Nanobody substitutions against an Lcl C-terminal domain-containing protein

The target was an Lcl C-terminal domain-containing protein from Gammaproteobacteria.

Target sequence: MKAGAGHAGFDFTKLDASGDDLPASATSWNCVRDNVTGLVWEVKTDDGGLHDKDNLYTWYSTDSSNNAGDAGTENGGANTQAFVDSVNAAGWCGANDWRLPSRRELRSIANLSRNNPAIDADYFPNTRNSYYWSSSPHAVFSNQAWGIDFGAGGDFGDYKSADYSVRLVRGGL

Starting nanobody, numbered sequentially rather than by an antibody scheme: QVQLQESGGGLVQAGGSLRLSCAASGSIADIKFVTWYRQAPGKQREWVATMYKNGSTVYASSVEGRFTLSRDNAKNTVYLQMNSLKPEDTAVYYCNLAKGRGSYWGQGTQVTVSS

Predicted complex (target, then binder):
């Protein structure tokens, strides 16, 4: 079930680049707090910068406890680990504990009553109707990882060498 | 295929400055981003700084305020200006260019900071 799908069940607050609350009427914001889950989500941009929707990343993690024995594809700086490091170095929205979302967390912002993309675009502009990586490696195929398809709203597994979108999260830990 | 060549390394005393260049064999106007890394002997490669397509930059905390990225699209070159250098900045510096679905490495340039 998508969170709050049947009603006014989604409850988001816009945040600025320092992590401070903005009014619902704000026309520019950098992060979103999900008031139901307590998670804070990265908002994508279309500006050619760090958070640009068109920056795609291969799946890469040197954390042997969470990569199923295969670090994946580094692709220089165009990988999920490097992106996490860059967002944390920027202190984005006043924080440095950004991470890839789990499959479950990423699914929690999917809005299956919508499509193209399957998300609340009033809070998550610049969401591609395409694949977003999760933190979950594939348990059986060690060269693969899991993600969420925000076009159709389902889970997918693919090779870590594929380059897909990434939306980071923090909190809930 | 894009070829990259770093230059501008050398020996400098602590507190000094160097400017590194990363020259590309083709246009850099349409790149996704350029990343500088460094590797000291016996250590893992460390991220230093990234410049994005729109010219915005992010720096590792160890270099922020001392290092500055810039670019010259006419020369297809990205620069890393390194000020207030410290002995711990001693390393081989590499640039990496993300373009299309690929990325490309240079050969590296040695920076040595003496105390």
């Amino acid at each position: 079930m998508k969170a709050g799908a049947g009603h006014a069940g989604f409850d988001f607050t816009k945040l600025d680049a320092s992590g401070d609350d903005l009014p619902a009427s704000a026309t520019s914001w950098n992060c979103v707090r999900d008031n139901v889950t307590g998670l804070v989500w990265e908002v994508k941009t279309d500006d050619g910068g760090l958070h640009d929707k068109d920056n795609l990343y291969t799946w890469y993690s040197t954390d042997s406890s969470n990569n199923a024995g295969d670090a994946g594809t580094e692709n220089g700086g165009a990988n999920t680990q490097a992106f996490v490091d860059s967002v944390n170095a920027a202190g984005w929205c006043g924080a440095n504990d950004w991470r890839l979302p789990s499959r479950r967390e990423l699914r929690s912002i999917a809005n299956l009553s919508r499509n193209n993309p399957a998300i609340d675009a009033d809070y998550f502009p610049n969401t591609r109707n395409s694949y977003y990586w999760s933190s979950s490696p594939h348990a059986v195929f060690s060269n693969q990882a899991w993600g969420i398809d925000f076009g159709a709203g389902g889970d997918f597994g693919d090779y870590k060498s594929a380059d897909y979108s990434v939306r980071l999260v923090r909190g809930g830990l | 295929q894009v070829q990259l060549q770093e230059s501008g390394g050398g020996l400098v005393q602590a507190g000094g400055s160097l400017r590194l260049s990363c020259a590309a064999s083709g246009s850099i106007a349409d790149i996704k981003f350029v990343t500088w890394y460094r590797q000291a002997p016996g250590k893992q490669r460390e991220w230093v700084a990234t410049m994005y397509k729109n010219g915005s930059t992010v720096y590792a905390s160890s270099v922020e305020g001392r290092f500055t990225l810039s670019r010259d699209n006419a020369k297809n070159t990205v620069y890393l200006q390194m000020n207030s250098l410290k002995p711990e900045d001693t390393a081989v510096y590499y640039c990496n260019l993300a373009k299309g679905r690929g990325s490309y490495w240079g050969q590296g340039t040695q920076v040595t900071v003496s105390s």

All structures and binding effects here came from computation, not from measurement.

1. The Y52K variant was predicted to bind the target far worse than the starting design. In the binder's CDR2, Y52 had packed against target loop residues G49 and L50. With lysine, no reliable pose emerged. A flexible, charged chain was probably a poor replacement for a flat ring on this glycine and leucine surface.

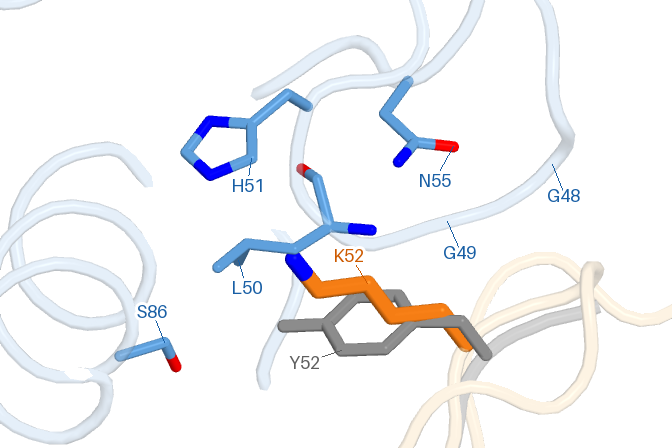
Y52K laid onto the earlier design's pose near target G49, L50 and N55, with the old side chain gray, the new one orange and target residues blue. Only one of the repeated predictions is pictured each time, with dashes for its possible hydrogen bonds; the text follows the consensus of the predictions, so the two can differ.

2. Y52F, at the same CDR2 position, had a roughly neutral influence on predicted binding. Phenylalanine lay against target G49 and L50 as tyrosine had, which suggested that the ring mattered and the hydroxyl added little. The starting design remained the best design so far.

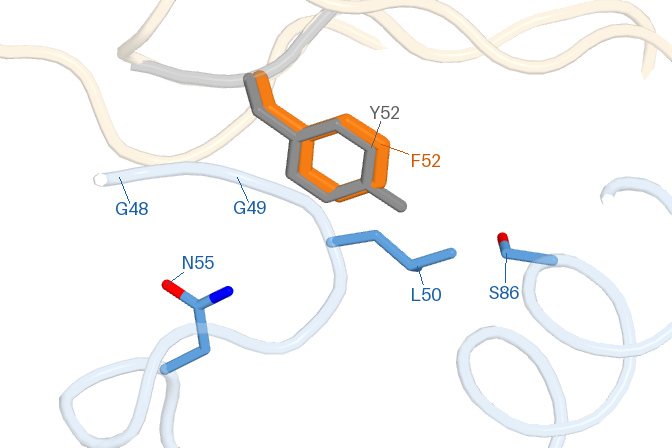
Y52F with target G48, G49, L50, N55 and S86.

3. Variant F33S showed a loss in computed affinity. F33, in the binder's CDR1, had rested on target loop residues N55, Y57, G77 and A78, whereas serine made no lasting contact. A new hydrogen bond from binder Y37 to the backbone of target G77 apparently could not make up for the missing ring. F33 was kept.

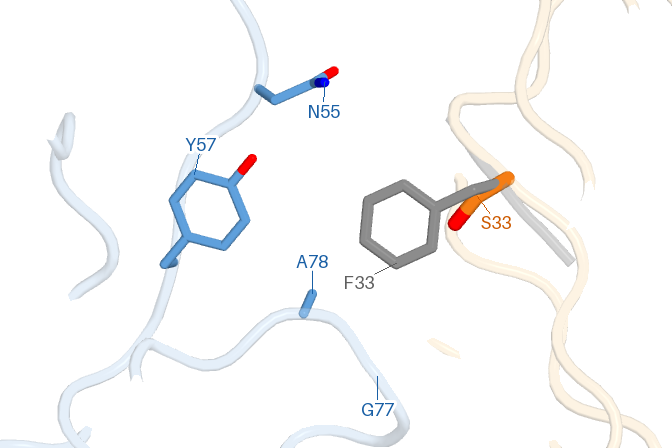
F33S with target N55, Y57, G77 and A78.

4. S103R was predicted to weaken binding greatly. S103, in the binder's CDR3, had packed against target N75 and hydrogen-bonded to the backbone of N75 and G76. The arginine variant could not be placed on the target with confidence. Serine can form hydrogen bonds at very close quarters, and the much longer arginine may not have fitted so near the loop. S103 stayed.

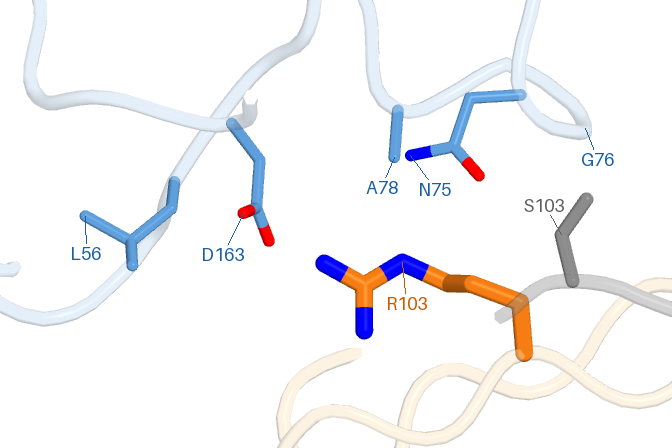
S103R with target N75, G76, A78 and D163.

5. The V58I variant was predicted to bind the target better. V58, in the binder's CDR2, had touched the target's helical residues S86, A89 and A90, while isoleucine packed only on S86. Elsewhere, binder K32 gained a hydrogen bond to the backbone of target D54, and binder Y37 gained one to that of G77. The slightly larger hydrophobic side chain may have adjusted how the binder sat, since its own contacts did not explain the gain. V58I was carried forward in the best design so far.

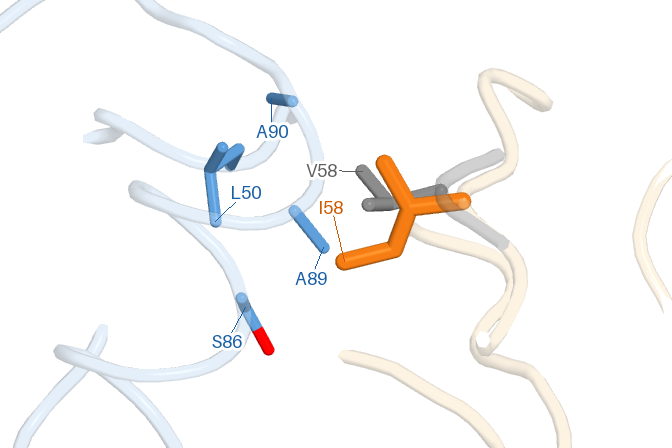
V58I with target L50, S86, A89 and A90.

6. F33T, in the binder's CDR1, strongly disfavored binding in the prediction. The ring's packing on target N55, Y57, G77 and A78 gave way to a complex with no dependable pose. Like serine, threonine was probably too small and polar to cover this patch, though the contacts did not show why its loss was larger. It was discarded.

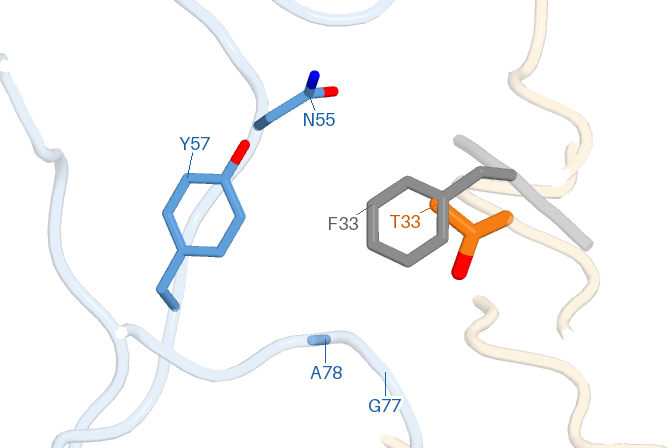
F33T with target N55, Y57, G77 and A78.

7. Variant Y52W gave a gain in predicted affinity over the best design so far. Tryptophan retained tyrosine's packing on target G49 and L50. Binder I58 shifted from target S86 to A90, binder S103 gained a hydrogen bond to the backbone of target G76, and binder F33 lost contact with target N55. Taken with the lysine and phenylalanine results, this suggested that the site wanted an aromatic face and that a broader one covered it better. Y52W joined V58I in the best design so far.

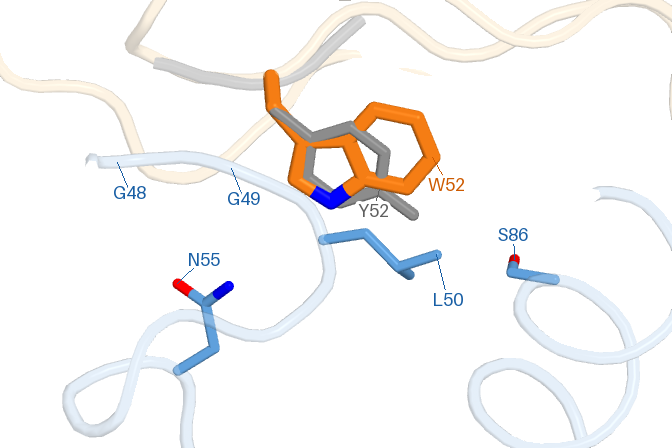
Y52W with target G48, G49, L50, N55 and S86.

8. N54S weakened modelled binding. N54, in the binder's CDR2, had packed on target D47 and G48, with a hydrogen bond to the backbone of D47 and a backbone-to-backbone bond with G48. Serine preserved the G48 contacts but lost those with D47, probably because it was too short to reach. N54 was retained.

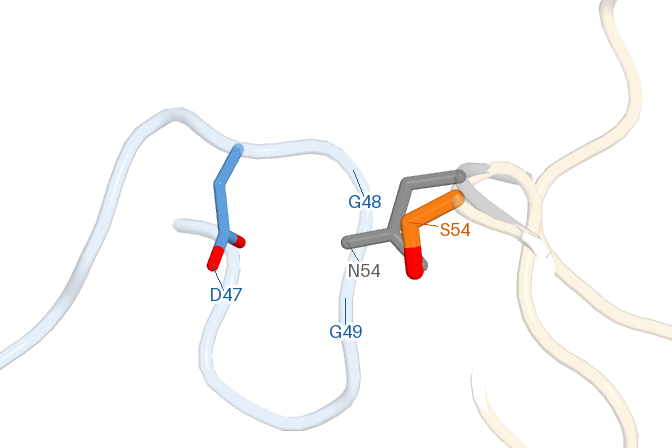
N54S with target D47, G48 and G49.

9. The N96S variant was expected to bind the target worse than the best design so far. N96, in the binder's CDR3, had hydrogen-bonded to the backbone of target G77. Serine did so too, and also packed on G76. However, binder F33 traded its contact with target G77 for one with N55, and binder S103 lost its hydrogen bond to target G76. The cost may therefore have come from a looser fit of neighboring residues on this loop. The substitution was dropped.

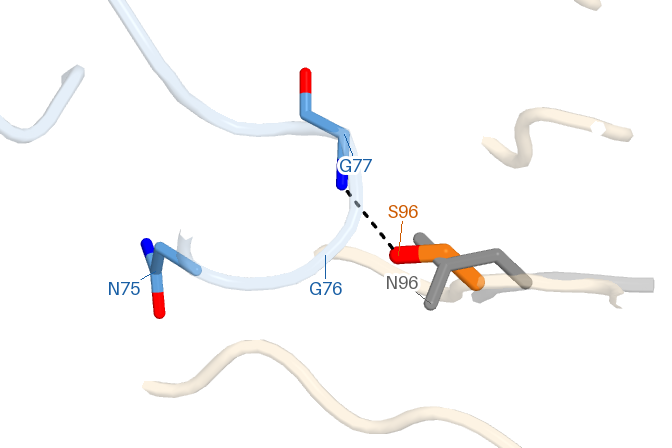
N96S with target N75, G76 and G77.

10. N54Q, in the binder's CDR2, disfavored predicted binding. The binder adopted a different pose, and asparagine's contacts with target D47 and G48 were gone. Glutamine instead packed on target D54 and hydrogen-bonded to its backbone and to target N55. Because the amide was conserved, the extra methylene seemed to be what spoiled the original fit. N54 again stayed.

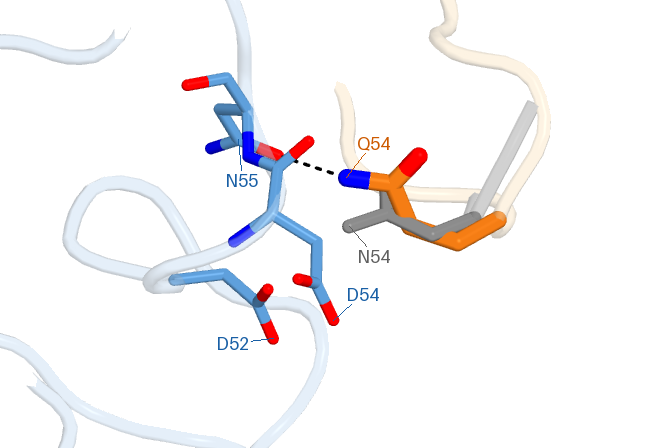
N54Q with the old binder laid onto the new pose, beside target D52, D54 and N55.

11. Variant N54Y showed a large loss in computed affinity. The pose again differed, and tyrosine merely packed on target D54, without asparagine's hydrogen bonds to D47 and G48. Shorter, longer and aromatic replacements had now all fared worse, which pointed to a need for asparagine's particular reach and polarity. The variant was set aside.

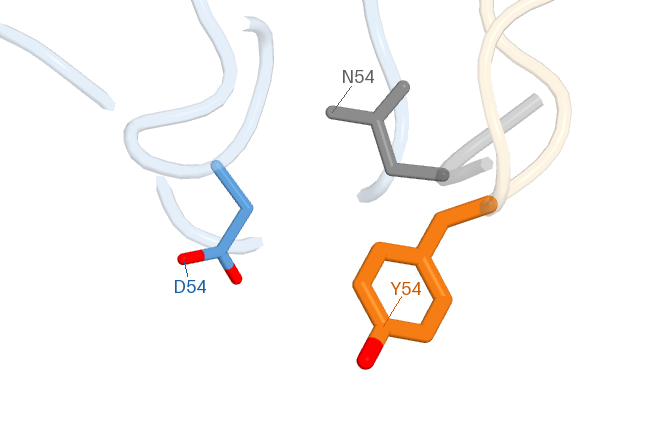
N54Y with the old binder laid onto the new pose, beside target D54.

12. A98V was predicted to improve binding. A98, in the binder's CDR3, had only grazed target A78, whereas valine packed against it. Binder N96 also gained packing on target G76, while binder S103 lost its hydrogen bond to that residue. Valine's extra methyl groups probably filled a small nonpolar gap beside the target alanine. The best design so far became Y52W/V58I/A98V.

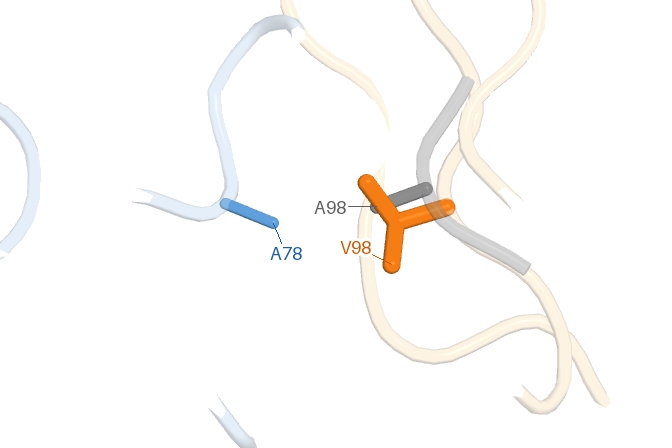
A98V with target A78.

13. The S103Y variant was predicted to bind worse than the best design so far. Tyrosine kept serine's packing on target N75 and added packing on A78 and a hydrogen bond to D163, but gave up the hydrogen bond to the N75 backbone. Binder N96 lost its contacts with target G76 and G77, and binder V98 lost A78. The bulky ring appeared to win its contacts by pushing neighboring CDR3 residues off the loop, so S103 was kept.

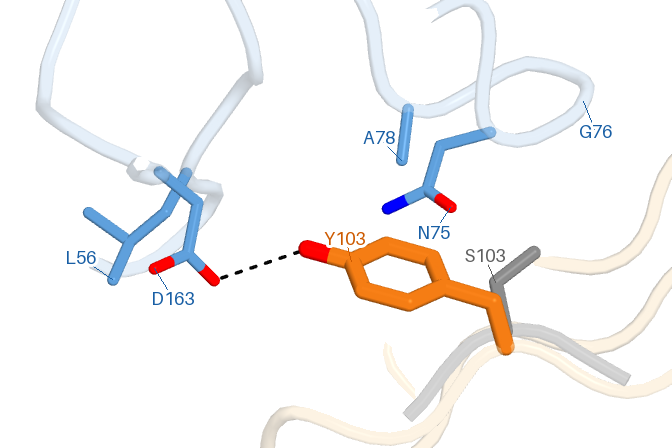
S103Y with target N75, G76, A78 and D163.

14. R101N, in the binder's CDR3, had little influence on modelled binding. Arginine had formed a salt bridge with target D163, which asparagine scarcely reached. The bridge evidently contributed little overall, perhaps because water competed for both charges. With no gain from the substitution, R101 remained.

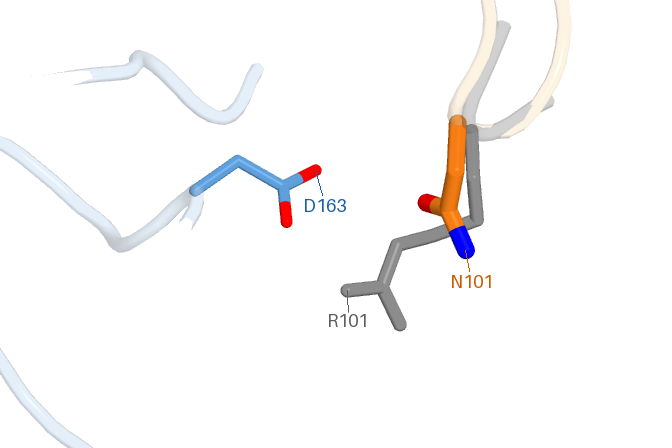
R101N with target D163.

15. Variant S103K showed a large loss in predicted affinity. Lysine packed on target N75 and A78 and formed a salt bridge with D163, but lacked serine's hydrogen bond to the N75 backbone. Binder Y37 gained packing and a hydrogen bond at target G76, while binder N96 lost its packing there and binder W47 lost target A89. As with arginine and tyrosine, a large side chain seemed to disturb a close fit, and reaching D163 did not compensate. S103K was not adopted.

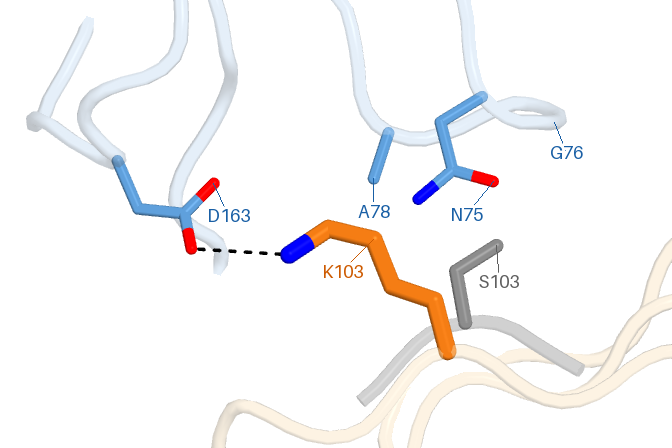
S103K with target N75, G76, A78 and D163.

The best design overall was Y52W/V58I/A98V. It was predicted to bind far better than the starting nanobody, and its interface was modelled with confidence.

Final sequence: QVQLQESGGGLVQAGGSLRLSCAASGSIADIKFVTWYRQAPGKQREWVATMWKNGSTIYASSVEGRFTLSRDNAKNTVYLQMNSLKPEDTAVYYCNLVKGRGSYWGQGTQVTVSS

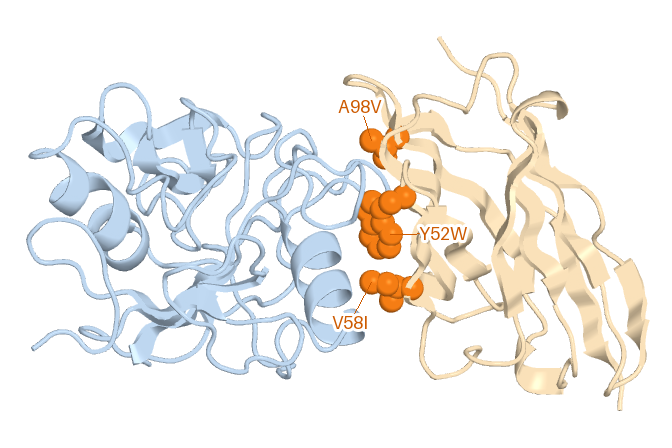
The whole final complex, with the target pale blue, the binder pale orange and the side chains that differ from the start as orange spheres.

The predictions favored a binder that covered the target's glycine-rich loops with rings and compact nonpolar side chains. Binder position 52 did best with tryptophan, which lay on target G49, L50 and S86 in the final model, and position 33 favored phenylalanine over N55, G77 and A78. Isoleucine suited binder position 58, against helical A89 and A90, and valine suited position 98, against A78.

Short polar side chains were favored where the binder met target backbone: N54 at target D47 and G48, N96 at G77, and S103 at N75. Binder K32, R45, W47, K53 and W105 also made contacts but were never varied, so their preferences remained unknown. The salt bridge from binder R101 to target D163 appeared dispensable. The predictions argued against lysine at binder position 52, small polar residues at 33, changes in length at 54, serine at 96, and large residues at 103, even those that made new contacts.